# Design review: a helical minibinder against a bacterial GAF domain

The target is a GAF domain-containing protein from a Thiotrichaceae bacterium, possibly a single domain of the full protein.

Target sequence: MLILQEITFLISNQASLQQVFKKSLEGIVKGVGFERAMLSLISPDRSHYSARLVLGERSSLLQDYFNFPINEEHDIFSKVLMEGSELLIEDISEAGWRQVTREDFLEKCGANSLIIASLRLGSKAIGFIYADNGVSHQPISAEQYRGFIQFVAQARLAIQVGAASRR

The starting binder has 80 residues and three helices: SEERRRRIRERAVELRRALESSSSSSSEELEELYWEYIEVMVEFRYLEEISDSISSEEEDEILREIRAFLRRLEERRRQQ

The two are predicted to dock like this:
Amino acid sequence: MLILQEITFLISNQASLQQVFKKSLEGIVKGVGFERAMLSLISPDRSHYSARLVLGERSSLLQDYFNFPINEEHDIFSKVLMEGSELLIEDISEAGWRQVTREDFLEKCGANSLIIASLRLGSKAIGFIYADNGVSHQPISAEQYRGFIQFVAQARLAIQVGAASRR
Amino acid sequence: SEERRRRIRERAVELRRALESSSSSSSEELEELYWEYIEVMVEFRYLEEISDSISSEEEDEILREIRAFLRRLEERRRQQ
Repeated sequence: MLILQEITFLISNQASLQQVFKKSLEGIVKGVGFERAMLSLISPDRSHYSARLVLGERSSLLQDYFNFPINEEHDIFSKVLMEGSELLIEDISEAGWRQVTREDFLEKCGANSLIIASLRLGSKAIGFIYADNGVSHQPISAEQYRGFIQFVAQARLAIQVGAASRR
Repeated sequence: SEERRRRIRERAVELRRALESSSSSSSEELEELYWEYIEVMVEFRYLEEISDSISSEEEDEILREIRAFLRRLEERRRQQ
């Protein structure tokens, strides 16, 4: 995929994290075919997270929605971020998800299914990448899942390379 | 190493001063400053992981600068 090659080039030439993250979201939306993608970052004092980059149809809804204190007990996004995990939610309306997602998510963001993956440096949370198929409610296919993970892996690599190469 | 830690502190202070001295910053300029701080934060996390010791006093000082920067940045964004 050409976008993956562009990200590899950016990393090799020590491009900024912002440049790599923007290209990663482009790969998720335009390359893999998700309708929307978003990147959230943890605050440096680790007290909250907020959306910093968005791409796709009606992605401003994600930008407006994601700005929350860390709450691992009642917020699945906080839990994924802090645990360093990946999560596919096939149907957010299922009872199990309602206990750990905010009541207004479906109404305000419009997505029924979504995928999230954490970004880390060692044991330290950095943020997470999010993707969905918007209000179309198309299921996230196995191909979409694999493609998402590929671009997240490149974003994770950029964090490692950027941190290690500073002199 | 000690030089890298000093450089991180100096960069954090420099970025905070840049935020304070800019009275006409657009939201795009403020977002650029935020991303520069993200690079500083990532480098700080890296030093924590490789076990180059940072005294708790140095760590607290760096975190205070980062928190002060974020508070000011959020205030400036609300004013736009």

The site spans target helices, strands and loops. It mixes nonpolar residues such as Leu17, Leu41, Pro44 and Ile126 with charged ones such as Arg52 and Lys124.

All structures and binding effects here are model predictions, not experimental findings. Each design is compared with the parent sequence, meaning the best one so far. Changes are always to the binder, which at the outset has no reliably predicted placement on the target.

## 1. Arg7 and Ile66

This design changes arginine 7 to proline in helix 1 and isoleucine 66 to valine in helix 3. Neither old residue has a known partner. What the pair produces is weaker predicted binding, and the starting sequence stays. Placement remains uncertain, though proline may disrupt its helix.

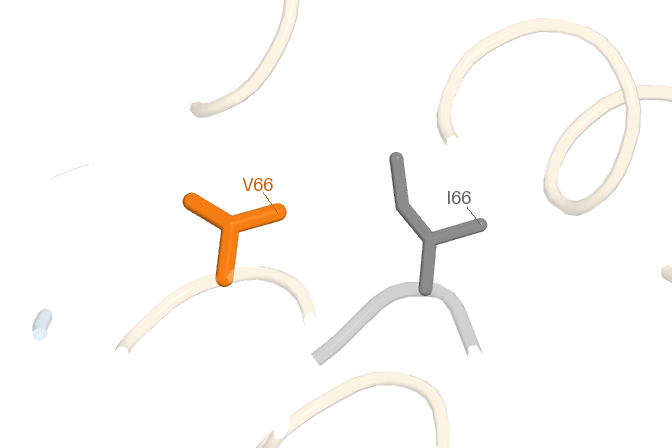
Isoleucine 66 to valine, with the old binder overlaid on the new pose and no target residue in range; close-ups show old side chains gray, new ones orange and target residues blue. Dashes in these pictures mark polar contacts in a single prediction; the text follows the consensus of the predictions, so the two can differ.

## 2. Trp35 and Leu70

Tryptophan 35 to methionine in helix 2 comes with leucine 70 to valine in helix 3, again without established contacts. This binder should bind less avidly than the parent sequence and is dropped. No dependable pose emerges, but both changes shrink nonpolar side chains that might be useful for packing.

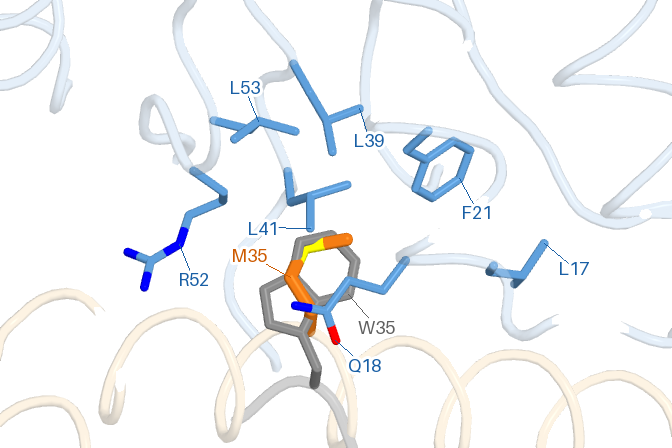
Tryptophan 35 to methionine, with target Gln18, Phe21, Leu41 and Leu53.

## 3. Glu39, Glu49, Glu74 and Arg77

Helix 2 takes glutamate 39 to methionine and glutamate 49 to tyrosine; helix 3 takes glutamate 74 to lysine and arginine 77 to glutamine. Their original partners are unknown. According to the prediction, the variant binds worse than the parent sequence, which stays. With docking still unresolved, contacts offer no explanation.

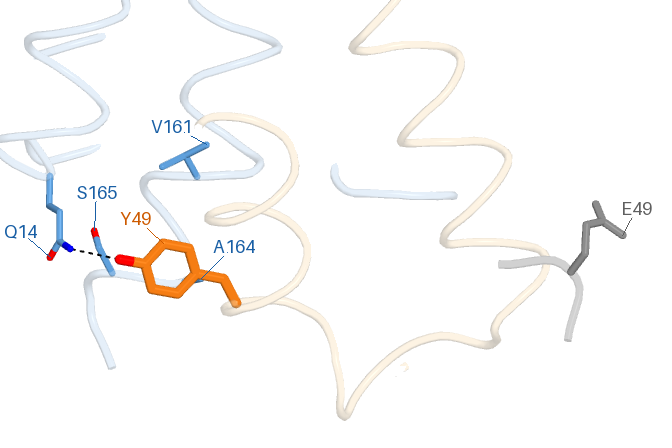
Glutamate 49 to tyrosine, with the old binder overlaid on the new pose, beside target Gln14, Val161, Ala164 and Ser165.

## 4. Arg45 and Arg67

The changes are arginine 45 to valine in helix 2 and arginine 67 to glutamine in helix 3, neither with defined contacts beforehand. What they produce is far tighter predicted binding, and this becomes the parent sequence.

The binder now has a credible pose. Its Val45 rests against target Leu121, Lys124 and Ile126, and its Gln67 against target Pro44. Valine plausibly suits this largely nonpolar patch, where arginine would crowd a positive charge beside the lysine. The two changes cannot be credited separately.

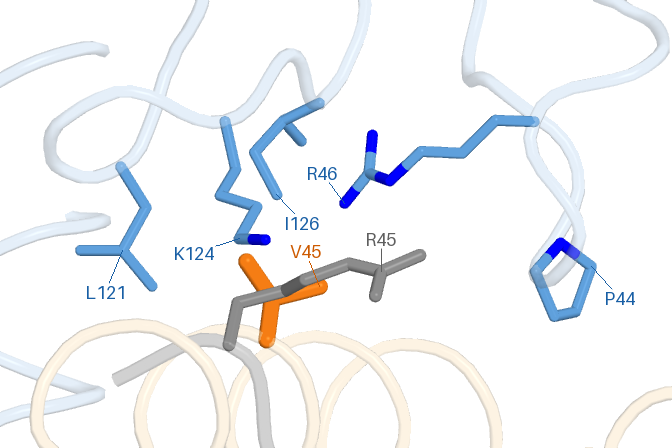
Arginine 45 to valine, with target Leu121, Lys124 and Ile126.

## 5. Trp35, Met41, Ile66 and Gln67

This design combines tryptophan 35 to threonine, methionine 41 to valine, isoleucine 66 to tyrosine and glutamine 67 to histidine. The tryptophan covers target Gln18, Phe21, Leu41 and Leu53, the methionine grazes target Ile42, and the other two meet target Pro44.

The binder should bind far less avidly than the parent sequence and is discarded. It loses its defined placement. Threonine cannot cover the surface a tryptophan ring does, a likely cause, although the other changes may contribute.

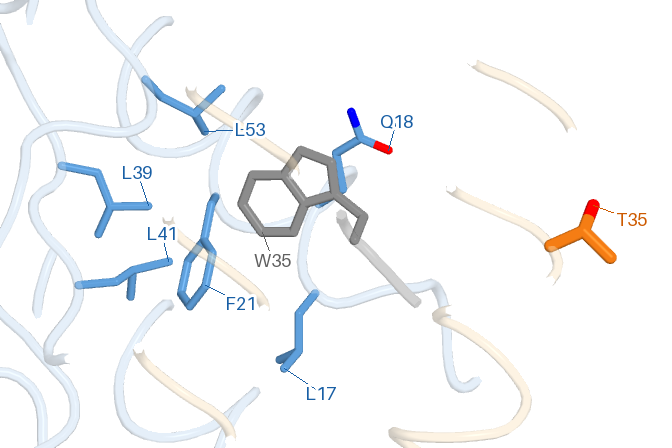
Tryptophan 35 to threonine, with the variant overlaid on the earlier pose, beside target Gln18, Phe21, Leu41 and Leu53.

## 6. Glu49 and Glu74

Glutamate 49 to glutamine accompanies glutamate 74 to leucine. Binder Glu49 lies against target Gly122 and Ser123, hydrogen bonding to the serine's backbone and side chain, while binder Glu74 forms a salt bridge with target Arg52.

According to the prediction, the variant binds far worse, so the parent sequence stands. The pose becomes unreliable. Leucine cannot form the salt bridge, and a neutral amide probably accepts the loop's hydrogen bonds less well than a carboxylate.

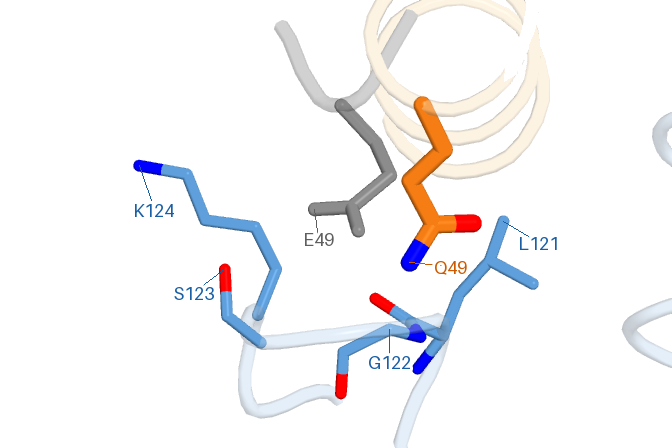
Glutamate 49 to glutamine, with target Leu121, Gly122, Ser123 and Lys124.

## 7. Ala12

The only change is alanine 12 to isoleucine, at a helix 1 position with no lasting target contact. What it produces is far weaker predicted binding, and it is not kept.

The isoleucine also stays off the target. Elsewhere, binder Arg7 and Glu39 engage target Arg166, and binder Glu48 pairs with target Lys124. These gains do not explain the decline.

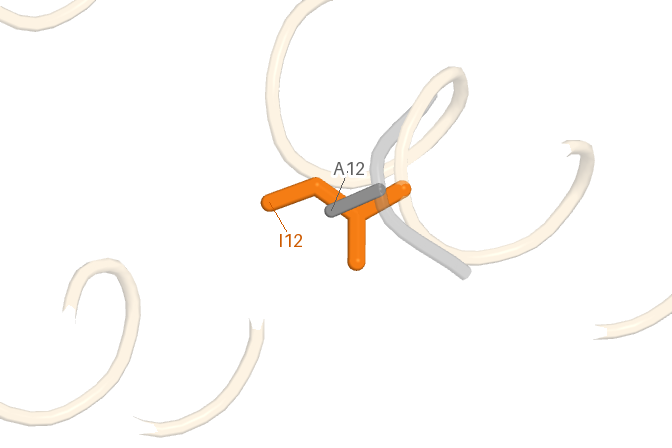
Alanine 12 to isoleucine, with no target residue close enough to draw.

## 8. Met41

Methionine 41 to phenylalanine replaces a helix 2 residue that only brushes target Ile42. This binder should bind more avidly than the parent sequence, and it takes over that role.

Binder Phe41 packs against target Ile42 and Pro44. A broad, rigid ring probably fills this spot better than flexible methionine, and aromatic faces pair well with proline. Binder Arg4 also reaches target Arg167. The Arg166 contacts of design 7 reappear, so they alone are a poor guide to outcome.

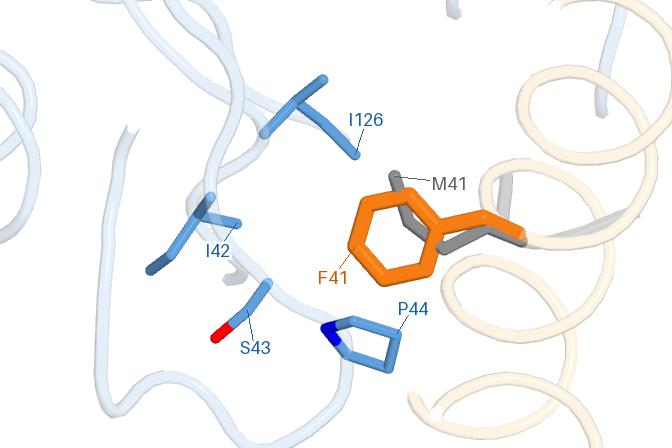
Methionine 41 to phenylalanine, with target Ile42, Ser43, Pro44 and Ile126.

## 9. Glu49 and Arg77

Here glutamate 49 to glutamine is paired with arginine 77 to lysine. The glutamate grips the target's Gly122–Ser123 loop, and the arginine sits near the like charge of target Arg52. According to the prediction, the variant binds worse, and the parent sequence is retained.

Binder Gln49 keeps the backbone hydrogen bond to target Ser123 but loses the side-chain bond and the packing. Binder Lys77 leaves the like charges close together. Although other contacts shift too, the loosened hold on the loop is the likelier cause, consistent with design 6.

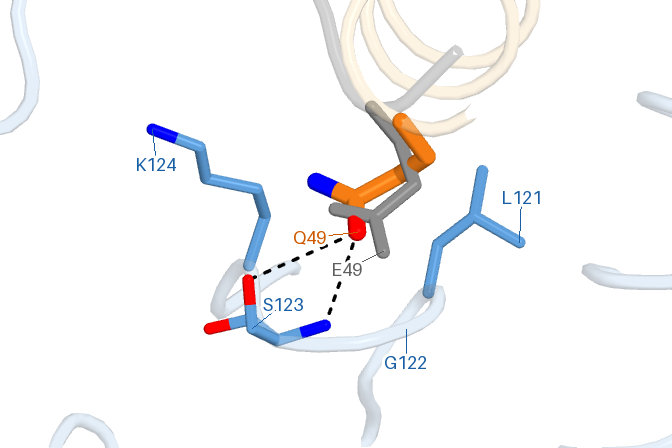
Glutamate 49 to glutamine, beside target Gly122, Ser123 and Lys124.

## 10. Phe41 and Ile66

The changes are phenylalanine 41 to isoleucine and isoleucine 66 to serine. Both old residues touch target Pro44, and the phenylalanine also touches target Ile42. What the pair produces is far weaker predicted binding, and it is set aside.

Both replacements still reach target Pro44, but the Ile42 contact disappears, and binder Val45 slips off target Ile126. Smaller side chains, one now polar, probably bury this surface less completely.

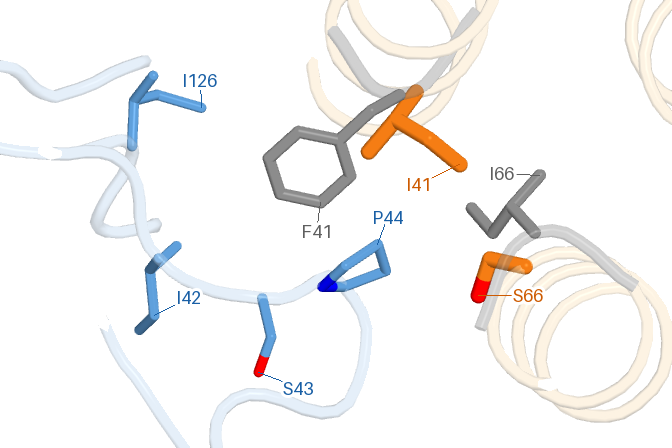
Phenylalanine 41 to isoleucine and isoleucine 66 to serine, with target Ile42, Ser43, Pro44 and Ile126.

## 11. Ala12, Tyr37, Asp60 and Arg71

This design combines alanine 12 to isoleucine, tyrosine 37 to methionine, aspartate 60 to arginine and arginine 71 to glutamate. Only the tyrosine, in helix 2, has a steady partner, target Pro44. The binder should bind more avidly than the parent sequence, and all four changes are carried forward.

None of the new residues holds a target contact. Binder Glu59 gains a salt bridge with target Lys124, Trp35 gains packing on target Leu41, and Leu70 trades target Ser43 for Pro44, while some other contacts lapse. The benefit seems indirect and cannot be assigned to one change. Ile12, unfavorable in design 7, is at least tolerated in this background.

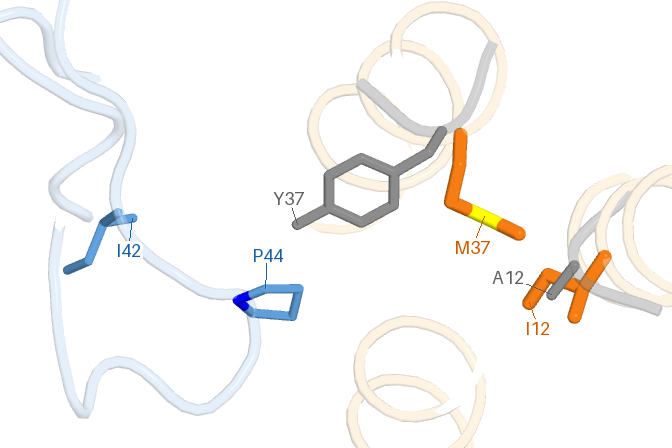
Tyrosine 37 to methionine and alanine 12 to isoleucine, with target Ile42 and Pro44.

## 12. Val13

Valine 13 to alanine alters a helix 1 residue with no steady target partner. According to the prediction, the variant binds about as well as the parent sequence, which stays. Alanine makes no contact either, so the lost bulk probably matters little.

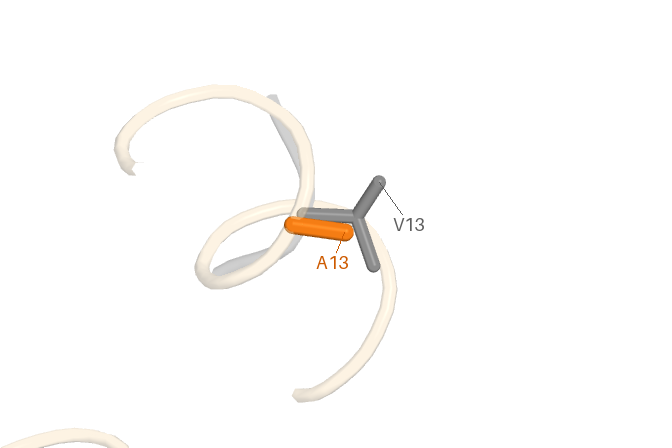
Valine 13 to alanine, with no target residue in range.

## 13. Ser25 and Ala68

Serine 25 to leucine, in a binder loop, joins alanine 68 to arginine in helix 3. Neither old residue engages the target. What they produce is essentially unaltered predicted binding, and neither is adopted. The longer side chains still find no partner.

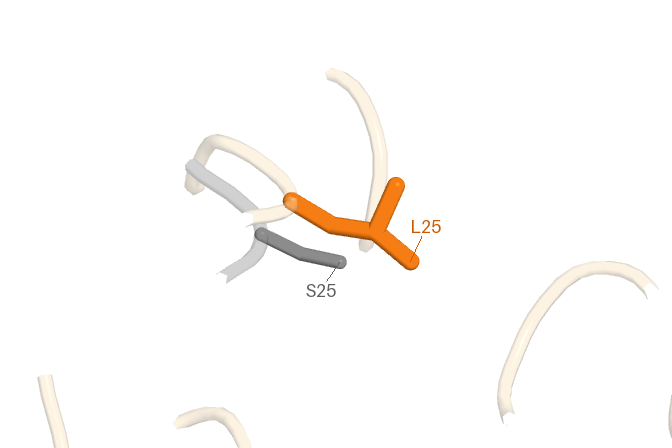
Serine 25 to leucine, with no target residue nearby.

## 14. Ser21 and Ser25

This design pairs serine 21 to alanine in helix 1 with serine 25 to leucine, both off the interface. It should bind about as avidly as the parent sequence, which remains. No target contact forms, suggesting these hydroxyl groups are dispensable.

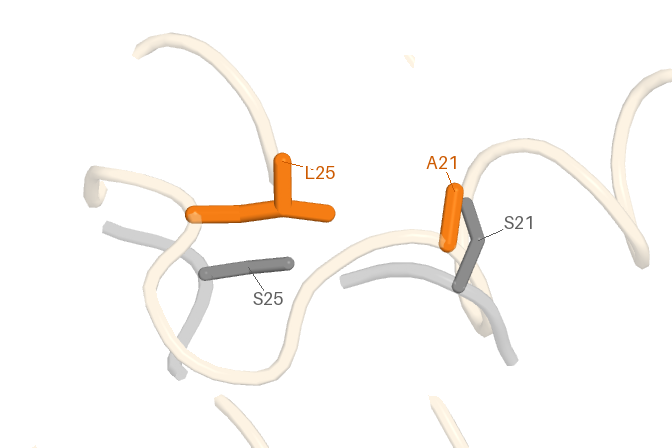
Serine 21 to alanine and serine 25 to leucine, with no target residue close enough to draw.

## 15. Glu39, Glu49, Ile66 and Gln67

The changes are glutamate 39 to tyrosine, glutamate 49 to serine, isoleucine 66 to tyrosine and glutamine 67 to leucine. Binder Glu39 hydrogen bonds to the backbone of target Leu17, and Glu49 holds the target's Ser123 loop. Binder Ile66 and Gln67 touch target Pro44, with the glutamine also bonding to the backbone of target Asp45.

According to the prediction, the variant binds far worse and is dropped. Its placement is no longer trustworthy. Serine is probably too short to reach the loop and leucine's side chain cannot hydrogen bond, but no single culprit is isolated.

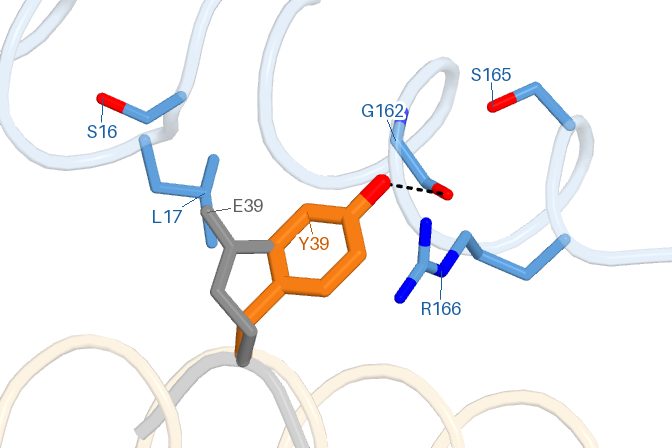
Glutamate 39 to tyrosine, with target Ser16, Leu17, Ser165 and Arg166.

## 16. Val42, Glu43, Glu49 and Leu63

This design makes valine 42 to aspartate, glutamate 43 to aspartate, glutamate 49 to isoleucine and leucine 63 to valine. Binder Val42 packs against target Leu17 and Ile126, and Glu49 bonds to target Ser123. Binder Glu43 and Leu63 only skim target Ala163 and Pro44, respectively.

What the changes produce is far weaker predicted binding, so the parent sequence stays. No convincing pose survives. The likely trouble is mismatched chemistry: a charge on a nonpolar patch, and a hydrocarbon facing hydrogen-bond donors.

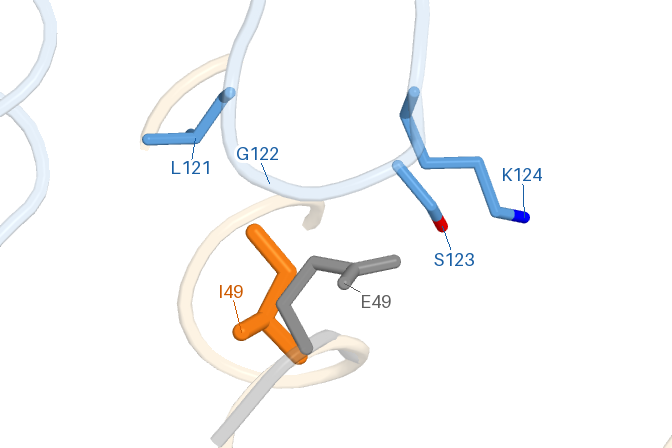
Glutamate 49 to isoleucine, with the variant overlaid on the earlier pose, beside target Gly122, Ser123 and Lys124.

## 17. Glu31, Tyr34, Glu48 and Arg77

The changes are glutamate 31 to valine, tyrosine 34 to histidine, glutamate 48 to aspartate and arginine 77 to phenylalanine. Binder Glu31 grazes target Gln18 and Arg52, while Tyr34 packs on target Leu41 and Arg52 and hydrogen bonds to the latter. Binder Glu48 pairs with target Lys124, and Arg77 lies near target Arg52.

This binder should bind less avidly than the parent sequence and is not kept. Binder His34 retains target Arg52 but loses Leu41, and Val31 brushes only target Gln18. Binder Asp48 preserves the salt bridge, and Phe77 touches nothing steadily. Lost packing at position 34 may outweigh any relief of charge repulsion.

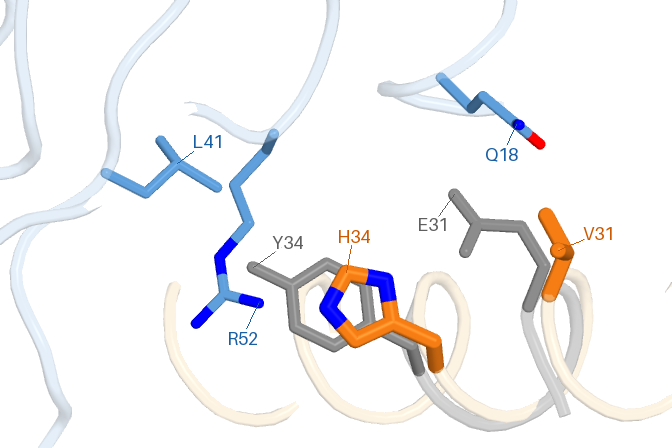
Tyrosine 34 to histidine and glutamate 31 to valine, with target Gln18, Leu41 and Arg52.

## 18. Ser25

Serine 25 to leucine now appears alone, at a loop position without target contacts. According to the prediction, the variant binds much like the parent sequence, which stays. Leucine remains clear of the target, matching designs 13 and 14.

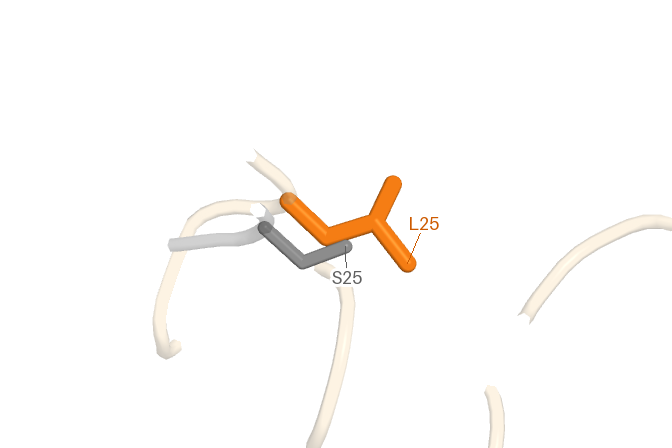
Serine 25 to leucine, with no target residue in range.

## What the predictions favor

The best overall is design 11, which also carries the changes from designs 4 and 8. It has a confidently modelled interface and is predicted to bind far better than the start.

Final sequence: SEERRRRIRERIVELRRALESSSSSSSEELEELYWEMIEVFVEFVYLEEISDSISSEEEREILREIQAFLERLEERRRQQ

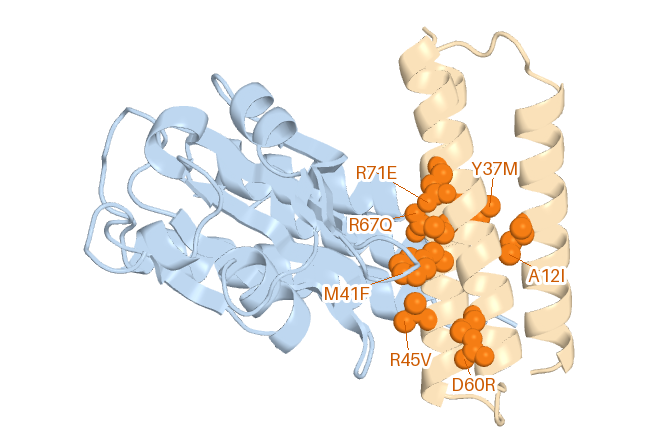
The final complex, with the target pale blue, the binder pale orange and side chains that differ from the start as orange spheres.

The predictions favor a nonpolar face on binder helix 2. It needs a large aromatic at 35 for the target's Phe21, Leu41 and Leu53 patch, and another at 41 for target Ile42 and Pro44. Compact valines at 42 and 45 suit the surface around target Ile126. Binder Tyr34 and Ile38 add cover on target Leu41, and Tyr46 on target Leu121, Ala163 and Ala164. From helix 3, binder Ile66, Gln67 and Leu70 gather around target Pro44.

Around that core, the predictions favor glutamate at binder position 49 for the target's Ser123 loop, since every design replacing it fares worse, though always alongside other changes. Binder Glu39 and Gln67 supply hydrogen bonds to the target backbone, and acidic residues at 48 and 59 complement target Lys124.

The models argue against shrinking the aromatics, placing charge at binder positions 42 or 45, and removing the carboxylate at 49. Changes tried at binder positions 13, 21, 25 and 68 offer little either way.